# Nanobody variants against hydroxypyruvate isomerase

The target is hydroxypyruvate isomerase from the Terrabacteria group.

Target sequence: MRFSANVCMLFCELPFLARFEAAAACGFGAVELWWPAGLDHGALGEAVRRAGVEVALMNLDAGDVAGGDRGYVNDASRSAEFRRHVPAALDLAERLGCRQVNALAGRALPGVDAGAQLATARENIGFAADAAAQRGIRVVIEPVNPVENPGYLLPHSGECADFIASLGRENVRLQYDVYHAQRTEGELSETIARLLPTIGHVQIADAPGRGEPGTGEIRFAHVLGLLERLGYAGHVGLEYRPTTPATADSFGWIEELGLTRR

Starting nanobody, numbered sequentially along the chain: EVQLVESGGGLVQPGGSLRLSCAASGFTFSDYQMGWFRQAPGQEREFVAWILYNPRSTYYSDSAKGRFTISRDNAKNTVYLQMNSLKPEDTGVYFCAFPLRPYGYPEGYSSWGQGTQVTVSS

Co-folded model of the target and the binder:
């Protein structure tokens, strides 16, 4: 089992560039991050290199997330913006040694046909996938729960897998976020087993509350054990809100489950 | 559109107290950490305190520890700074901020309002 620490949700008590060394000091060999808009890419690359961590995943730009955006690949009026972003994001991914990027699908646009939005998303994600393939980079698509993200375009894992299949690209995979799946559809074990060949990345947080494993209702001994028994070879991203004041105090569940942080 | 509006500043004698408020709108307030910063004349803006989305997770500069308390009311989209035992060196314009990105101070904090003036003098 290989964990990646999400430095956008973990170690928020620290300045961002210090979080990479903090993850390494906690024993993690890998990290993941959202799109680091506005951050100096050279300084980011140095922070990752100094920490000696692998970057398992980086998100592509998702727009004005604070203002409600959850991606914009579904918005035809922003296709040029997205397509300009892709080469710059892939340049950063290469600098970080990151071979996997997440493209958020977006929230449904009011008054726009759902089929038209999906067609736009296929074109934009196909563009990103083709560009990523030239650099040995995968694109992952994540189902995101619609309870906290009203109107999210691809909230169910089965629909997302169908969308991925419709792209016809070998370098597009599913990002299965256990937290979002529990909030949307449940059936974690059966869904993981059915979709495993498609899964490129896994993320975990407990539900309710999105805290560390043990703070909610999900039996992670079973879920993580299943991934291991089925031969899942990717990373498991820790994308949770620590219930402890310091993030470093929220990792004891790993050893309690008989797992290692590397 | 994101808006942050600071209030509660004023003139106070050394040893006095003030409570600052920051009303926030245009984003899902409960999902973001919030911070207070201050700027004395001719100085750069400096960190005072911040609070995570977990209201029990609070952090203070060395100069604020033990005298200032940051808190938040997610129902009112408001962050507060209770300042006790005020000293002349606490004088400055106080700003609240939140990171539009997942970055901490100094690289992650967003737009700054006009702030609220705090003046500590005898």
């Amino acid at each position: 089992m290989r964990f990646s620490a999400n430095v956008c949700m973990l170690f928020c008590e620290l300045p961002f560039l210090a979080r990479f060394e903090a993850a390494a000091a906690c024993g993690f060999g890998a990290v993941e991050l959202w799109w680091p808009a506005g951050l100096d890419h050279g300084a980011l690359g140095e922070a990752v290199r100094r920490a000696g961590v692998e970057v398992a995943l980086m998100n592509l730009d998702a727009g004005d997330v604070a203002g409600g955006d959850r991606g914009y690949v579904n918005d035809a009026s922003r296709s040029a913006e997205f397509r300009r972003h892709v080469p710059a994001a892939l340049d950063l991914a290469e600098r970080l040694g990151c071979r996997q990027v997440n493209a958020l699908a977006g929230r449904a646009l009011p008054g726009v046909d759902a089929g038209a939005q999906l067609a736009t998303a296929r074109e934009n994600i196909g563009f990103a996938a083709d560009a990523a393939a030239q650099r040995g980079i995968r694109v992952v698509i994540e189902p995101v729960n619609p309870v906290e993200n009203p109107g999210y375009l691809l909230p169910h894992s089965g629909e997302c897998a169908d969308f991925i299949a419709s792209l016809g690209r070998e370098n597009v995979r599913l990002q299965y976020d256990v937290y979002h799946a529990q909030r949307t559809e449940g059936e974690l074990s059966e869904t993981i087993a059915r979709l495993l060949p498609t899964i490129g990345h896994v993320q975990i947080a407990d539900a309710p509350g999105r805290g560390e494993p043990g703070t909610g209702e999900i039996r992670f001994a079973h879920v993580l054990g299943l991934l291991e028994r089925l031969g899942y070879a990717g990373h498991v991203g820790l994308e949770y809100r620590p219930t402890t004041p310091a993030t470093a105090d929220s990792f004891g569940w790993i050893e309690e489950l008989g797992l290692t942080r590397r | 559109e994101v808006q942050l509006v600071e209030s509660g500043g004023g003139l106070v004698q050394p040893g006095g107290s003030l409570r600052l408020s920051c009303a926030a709108s245009g984003f899902t307030f409960s999902d973001y950490q919030m911070g207070w910063f201050r700027q004395a004349p001719g100085q750069e803006r400096e960190f005072v305190a911040w609070i995570l989305y977990n209201p029990r997770s609070t952090y203070y500069s060395d100069s604020a520890k033990g005298r200032f308390t940051i808190s938040r009311d997610n129902a009112k989209n408001t962050v507060y700074l209770q300042m006790n035992s005020l000293k002349p060196e606490d004088t400055g314009v106080y700003f609240c901020a939140f990171p539009l990105r997942p970055y901490g101070y100094p690289e992650g904090y967003s737009s700054w309002g006009q702030g609220t003036q705090v003046t500590v003098s005898s």

All structures and binding effects here are computed predictions, not measurements.

## Arg56Phe

Model output for Arg56Phe in CDR2 shows impaired binding to the target. Neither this variant nor the starting nanobody can be placed reliably on the target, so contacts cannot explain the difference. The start remains the template, meaning the best design so far, from which each variant is made.

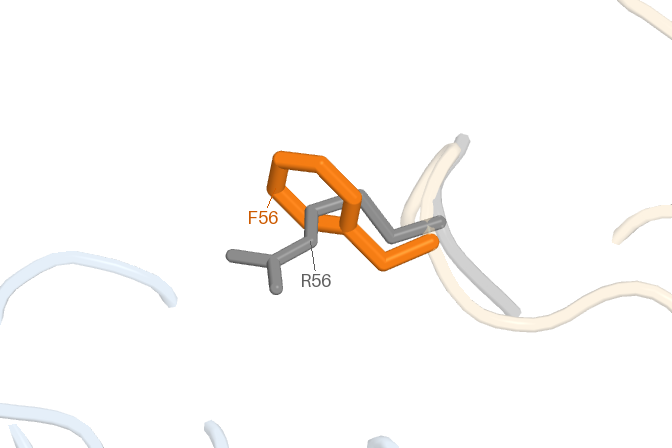
Arg56Phe, with the old binder laid onto the new pose, the old side chain gray and the new one orange; target residues, blue in other close-ups, are too distant to draw. Here and below, any dashes link polar atoms that lie close in one sampled model; only those that persist from model to model count as bonds in the text.

## Tyr109Phe

The predicted effect of Tyr109Phe on binding, judged against the template, is an improvement. With this CDR3 hydroxyl removed, the nanobody settles into a defined pose. Phe109 makes no consistent contact with the target, so the benefit may be indirect, perhaps through loop shape. This variant becomes the template.

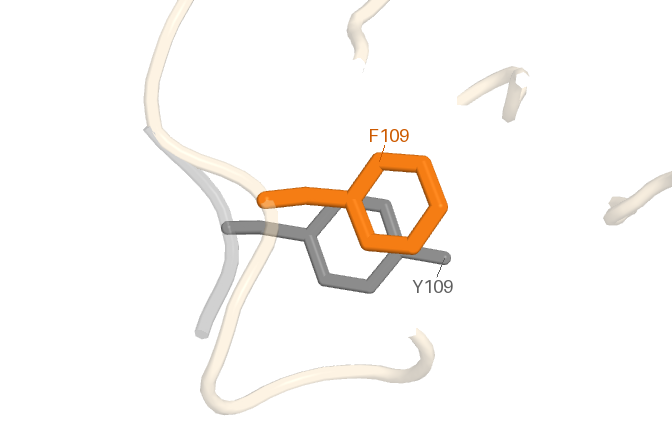
Tyr109Phe, with no target residue near enough to draw.

## Ser57Gly/Gly104Lys

In the Ser57Gly/Gly104Lys variant, predicted recognition of the target is far poorer. In the template, CDR2 Ser57 grazes target Thr244 and Pro245, and CDR3 Gly104 lies just within reach of target Arg19. The variant has no dependable pose. Lysine may crowd or repel Arg19, and glycine may loosen CDR2, but the two effects cannot be separated. Neither substitution is kept.

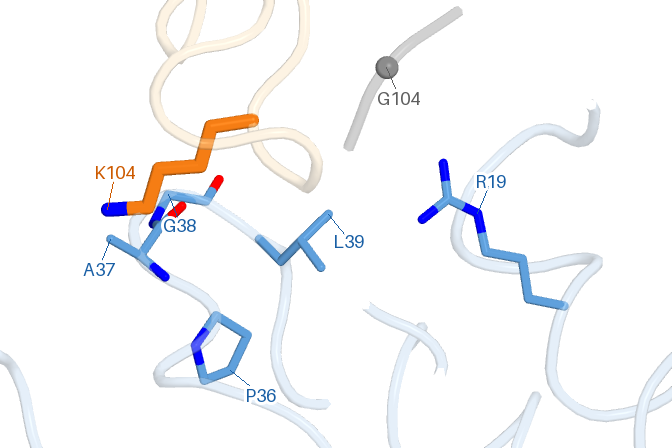
Gly104Lys, laid onto the earlier pose, with target Arg19 and Pro36 to Leu39.

## Gly26Met/Arg101Leu

Our model estimates that Gly26Met/Arg101Leu boosts binding. In CDR3, Arg101 rests against target Ala37 and hydrogen-bonds to its backbone, whereas Leu101 lightly meets the nonpolar Trp35, Pro36 and Ala37. CDR1 position 26 only brushes target Ala66 with either residue.

The pose also shifts. Binder Val2 now meets Ala66, and binder Phe27 gains a backbone-to-backbone hydrogen bond with Ala66 and contact with target Gly68, while binder Tyr59 stops leaning on target Glu13. This reseating may underlie the gain, though neither substitution is isolated here. Both enter the template.

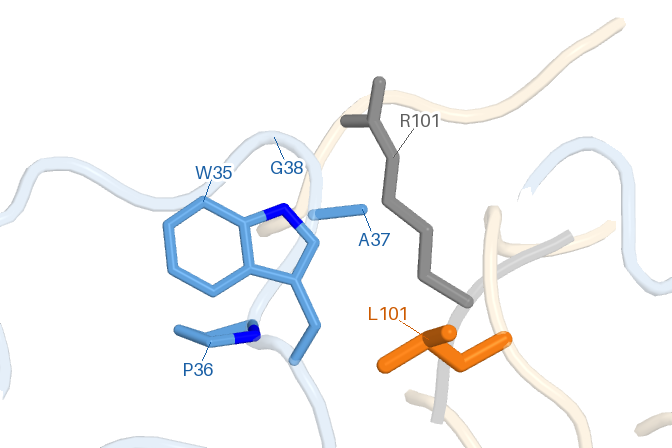
Arg101Leu with target Trp35, Pro36, Ala37 and Gly38.

## Pro55Gly/Arg56Phe

The computed effect of Pro55Gly/Arg56Phe on binding is positive. CDR2 position 55 has no lasting target contact before or after. Arg56 has none either, but Phe56 lies against target loop residues Thr243, Thr244 and Pro245, whose methyl groups and proline ring suit an aromatic side chain.

Arg56Phe alone is unfavorable in the starting nanobody, so its value may depend on Gly55 or on the pose reached through earlier substitutions. Both changes are carried forward.

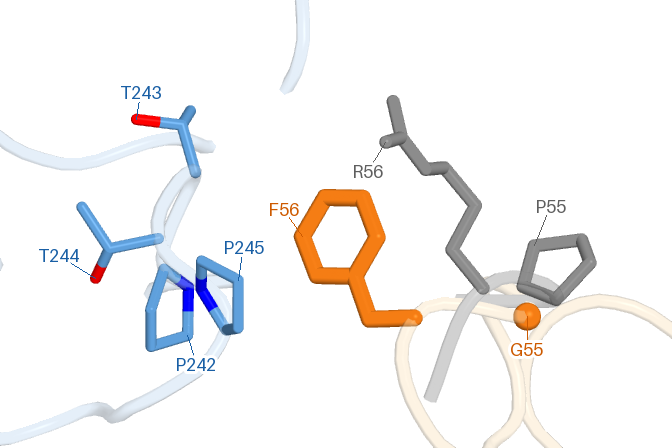
Pro55Gly/Arg56Phe with target Pro242 to Pro245.

## Met26Gly

Model output for Met26Gly shows essentially unaltered binding to the target. Either residue only skims target Ala66. Neighboring binder Phe27 trades its backbone hydrogen bond and its contacts with target Gly68 and Arg70 for packing against Ala66, and binder Tyr103 reaches target Cys12. Methionine appears dispensable, suggesting that Arg101Leu matters more in the earlier pair. The template keeps Met26.

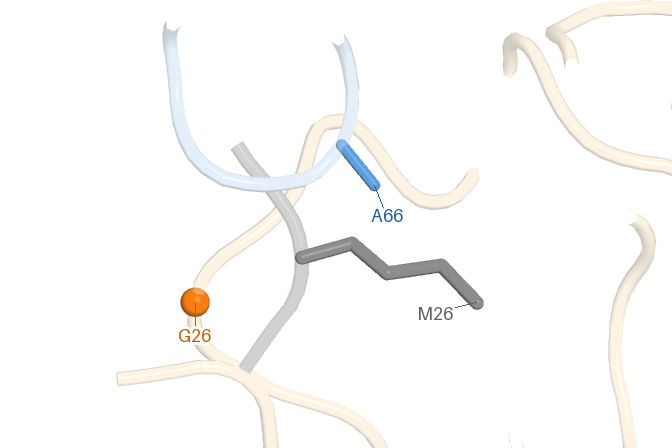
Met26Gly with target Ala66.

## Asp31Ile

Judged against the template, the predicted effect of Asp31Ile on binding is about neutral. CDR1 Asp31 forms a salt bridge with target Arg241, which Ile31 scarcely reaches. New contacts may offset the loss: binder Thr28 hydrogen-bonds to target Arg70, and binder Leu101 and Tyr103 meet target Leu39 and Cys12, respectively. Asp31 stays.

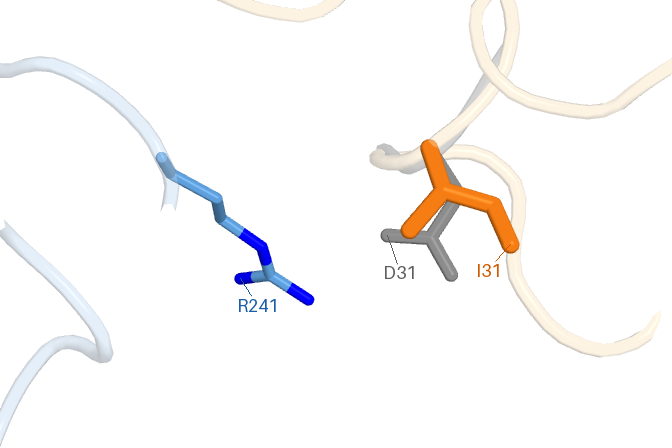
Asp31Ile with target Arg241.

## Leu52Gly/Phe56Thr

In the Leu52Gly/Phe56Thr variant, modelled recognition of the target is much poorer. Leu52 sits against target Glu13 and Phe56 covers target Thr243 to Pro245, but neither smaller replacement maintains a contact. Binder Tyr105 also loses Glu13. CDR2 seems to need bulk to reach these loops, although each substitution's share is unknown. The template is unchanged.

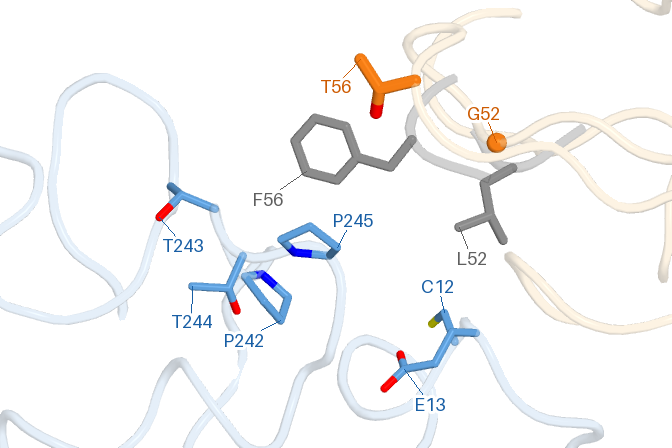
Leu52Gly/Phe56Thr with target Cys12, Glu13 and Pro242 to Pro245.

## Phe98Arg

Our model estimates that Phe98Arg sharply diminishes binding. In CDR3, Phe98 presses against Ala66 in a target helix, while Arg98 makes only glancing contact. Binder Val2 and Phe27 also lose their interactions with Ala66 and Gly68, and gains by binder Tyr59 and Leu101 do not compensate. A charged group is probably a poor partner for the alanine methyl. Phe98 is retained.

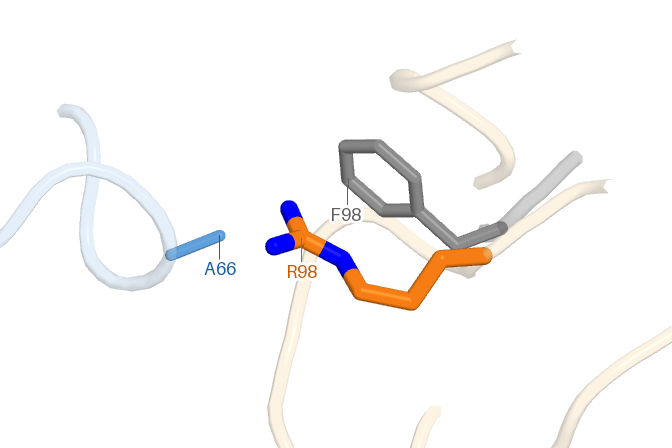
Phe98Arg with target Ala66.

## Tyr105Gly

The expected effect of Tyr105Gly on binding is positive. CDR3 Tyr105 lies across target Glu13, Leu14 and Pro15, whereas Gly105 merely grazes target Arg19. Binder Glu107 now packs against target Phe16 and Leu39, and binder Phe27 reaches target Pro150, although binder Leu100 loses target Ala37. Removing the ring may give CDR3 the room or flexibility to fit better overall. Gly105 joins the template.

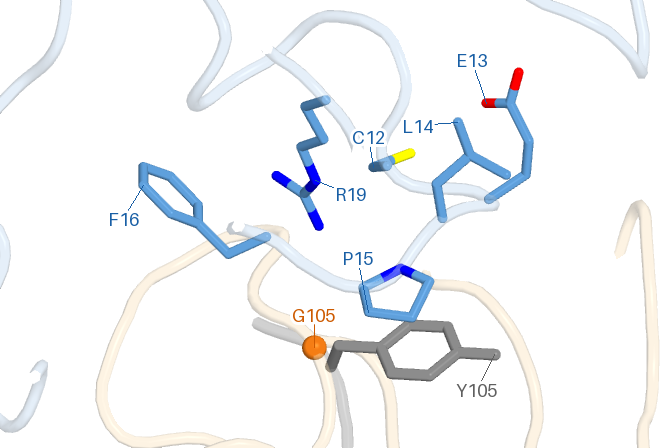
Tyr105Gly with target Cys12 to Phe16 and Arg19.

## Asp31Leu/Tyr53Glu

Model output for Asp31Leu/Tyr53Glu shows severely impaired binding to the target. In the template, Asp31 pairs with target Arg241, and CDR2 Tyr53 rests on target Cys12 and Arg241. The variant cannot be positioned with confidence. Because an earlier template tolerates isoleucine at position 31, Tyr53Glu is the likelier cause, though this pair does not establish that. Neither is adopted.

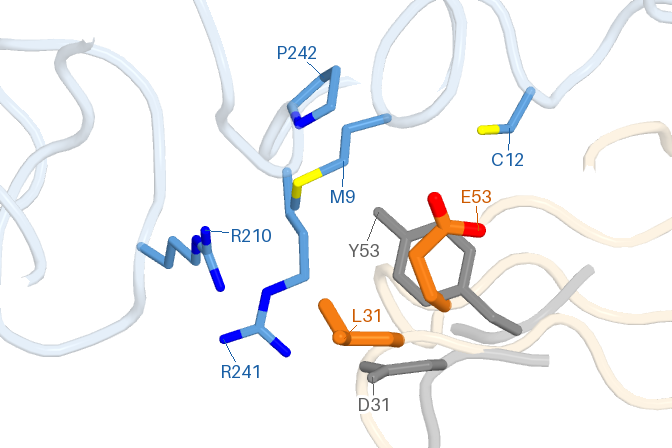
Asp31Leu/Tyr53Glu with target Met9, Cys12, Arg210, Arg241 and Pro242.

## Phe27Glu

The computed effect of Phe27Glu on binding, relative to the template, is a reduction. CDR1 Phe27 contacts target Gly68, Arg70, Arg107 and Pro150, and its backbone hydrogen-bonds to that of Ala66. Glu27 exchanges all this for a salt bridge with Arg107. The charge pair apparently cannot replace the ring's broad packing, and Phe27 stays.

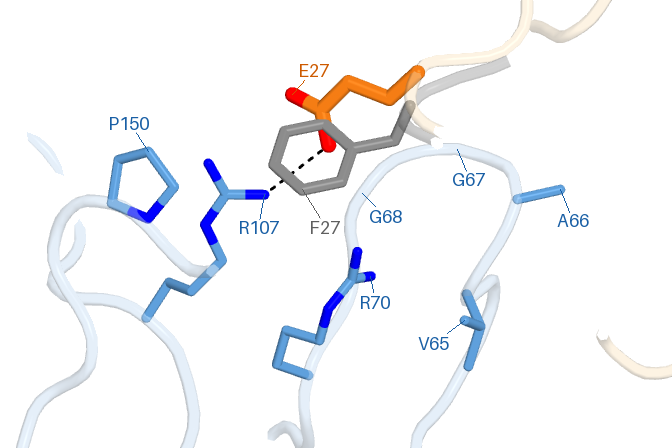
Phe27Glu with target Val65 to Gly68, Arg70, Arg107 and Pro150.

## Pro102Phe

In the Pro102Phe variant, recognition of the target is predicted to be far poorer. CDR3 Pro102 fits against target Trp34 and Val65. Phe102 keeps Trp34 and adds a backbone hydrogen bond to target Arg19, but loses Val65. Binder Trp50 replaces Leu52 against target Glu13, binder Tyr53 leaves target Cys12, and binder Tyr103 loses its hydrogen bond to target Arg241. Compact, rigid proline probably keeps the surrounding contacts aligned. It remains in the template.

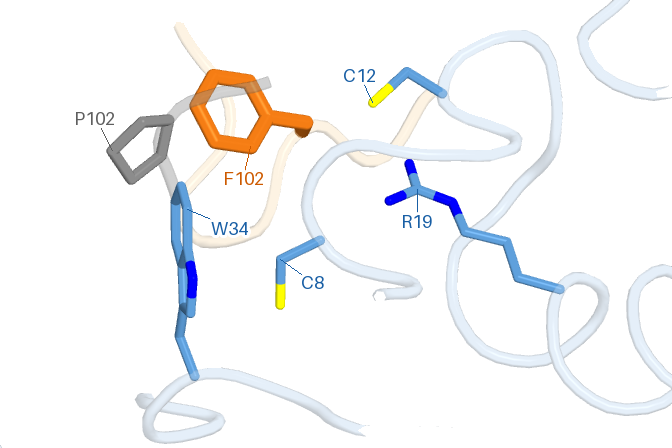
Pro102Phe, with the old binder laid onto the new pose, beside target Cys8, Cys12, Arg19 and Trp34.

## Tyr53Asp

Our model estimates that Tyr53Asp greatly diminishes binding. Tyr53 spans target Cys12 and Arg241, while the short Asp53 hardly reaches Arg241 and forms no salt bridge. Binder Phe56 also comes away from target Thr243 to Pro245. Both variants with an acid at position 53 fare badly, suggesting that the ring helps seat CDR2. Tyr53 is kept.

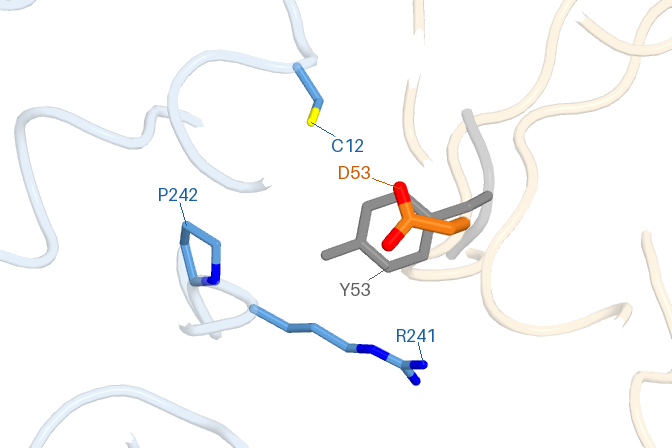
Tyr53Asp with target Cys12, Arg241 and Pro242.

## Gly26Met/Pro55Gly/Arg56Phe/Arg101Leu/Tyr105Gly/Tyr109Phe

The best design of the series is the Tyr105Gly variant, which carries all these substitutions. Its interface is modelled with confidence, and its predicted binding is far better than that of the start.

Final sequence: EVQLVESGGGLVQPGGSLRLSCAASMFTFSDYQMGWFRQAPGQEREFVAWILYNGFSTYYSDSAKGRFTISRDNAKNTVYLQMNSLKPEDTGVYFCAFPLLPYGGPEGFSSWGQGTQVTVSS

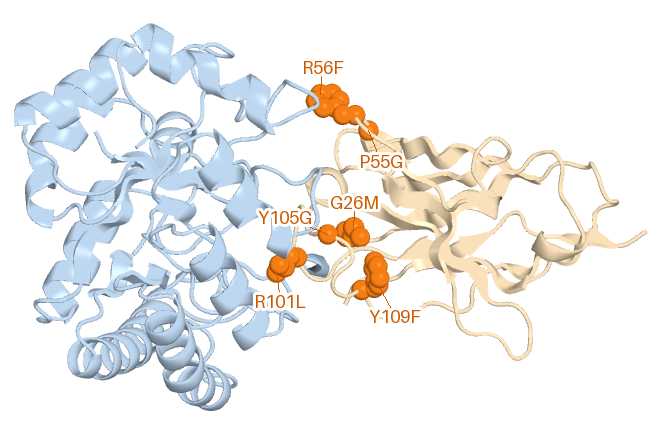
The final complex, with the target pale blue, the binder pale orange and side chains that differ from the start as orange spheres.

The predictions favor aromatic and nonpolar side chains across several target patches. Around target Ala66, they favor binder Phe27 and Phe98, supported by framework Val2. In CDR2, they favor bulk: Leu52 against target Glu13, Tyr53 against Cys12 and Arg241, and Phe56, introduced together with Gly55, against Thr243 to Pro245.

In CDR3, they favor nonpolar Leu101 by target Pro36, compact Pro102 by Trp34 and Val65, and glycine over tyrosine at 105. Phenylalanine is preferred to tyrosine at 109 despite lacking a stable contact. Binder Gln33, Tyr59, Tyr103 and Glu107 supply modelled hydrogen bonds but are untested by substitution, while Met26 and the Asp31 salt bridge appear replaceable.

The predictions disfavor shrinking binder positions 52 and 56 together, combining Gly57 with Lys104, and placing a bulky ring at 102. Most consistently, they disfavor replacing the aromatic residues at 27, 53 or 98 with charged ones, even where the target offers an opposite charge nearby.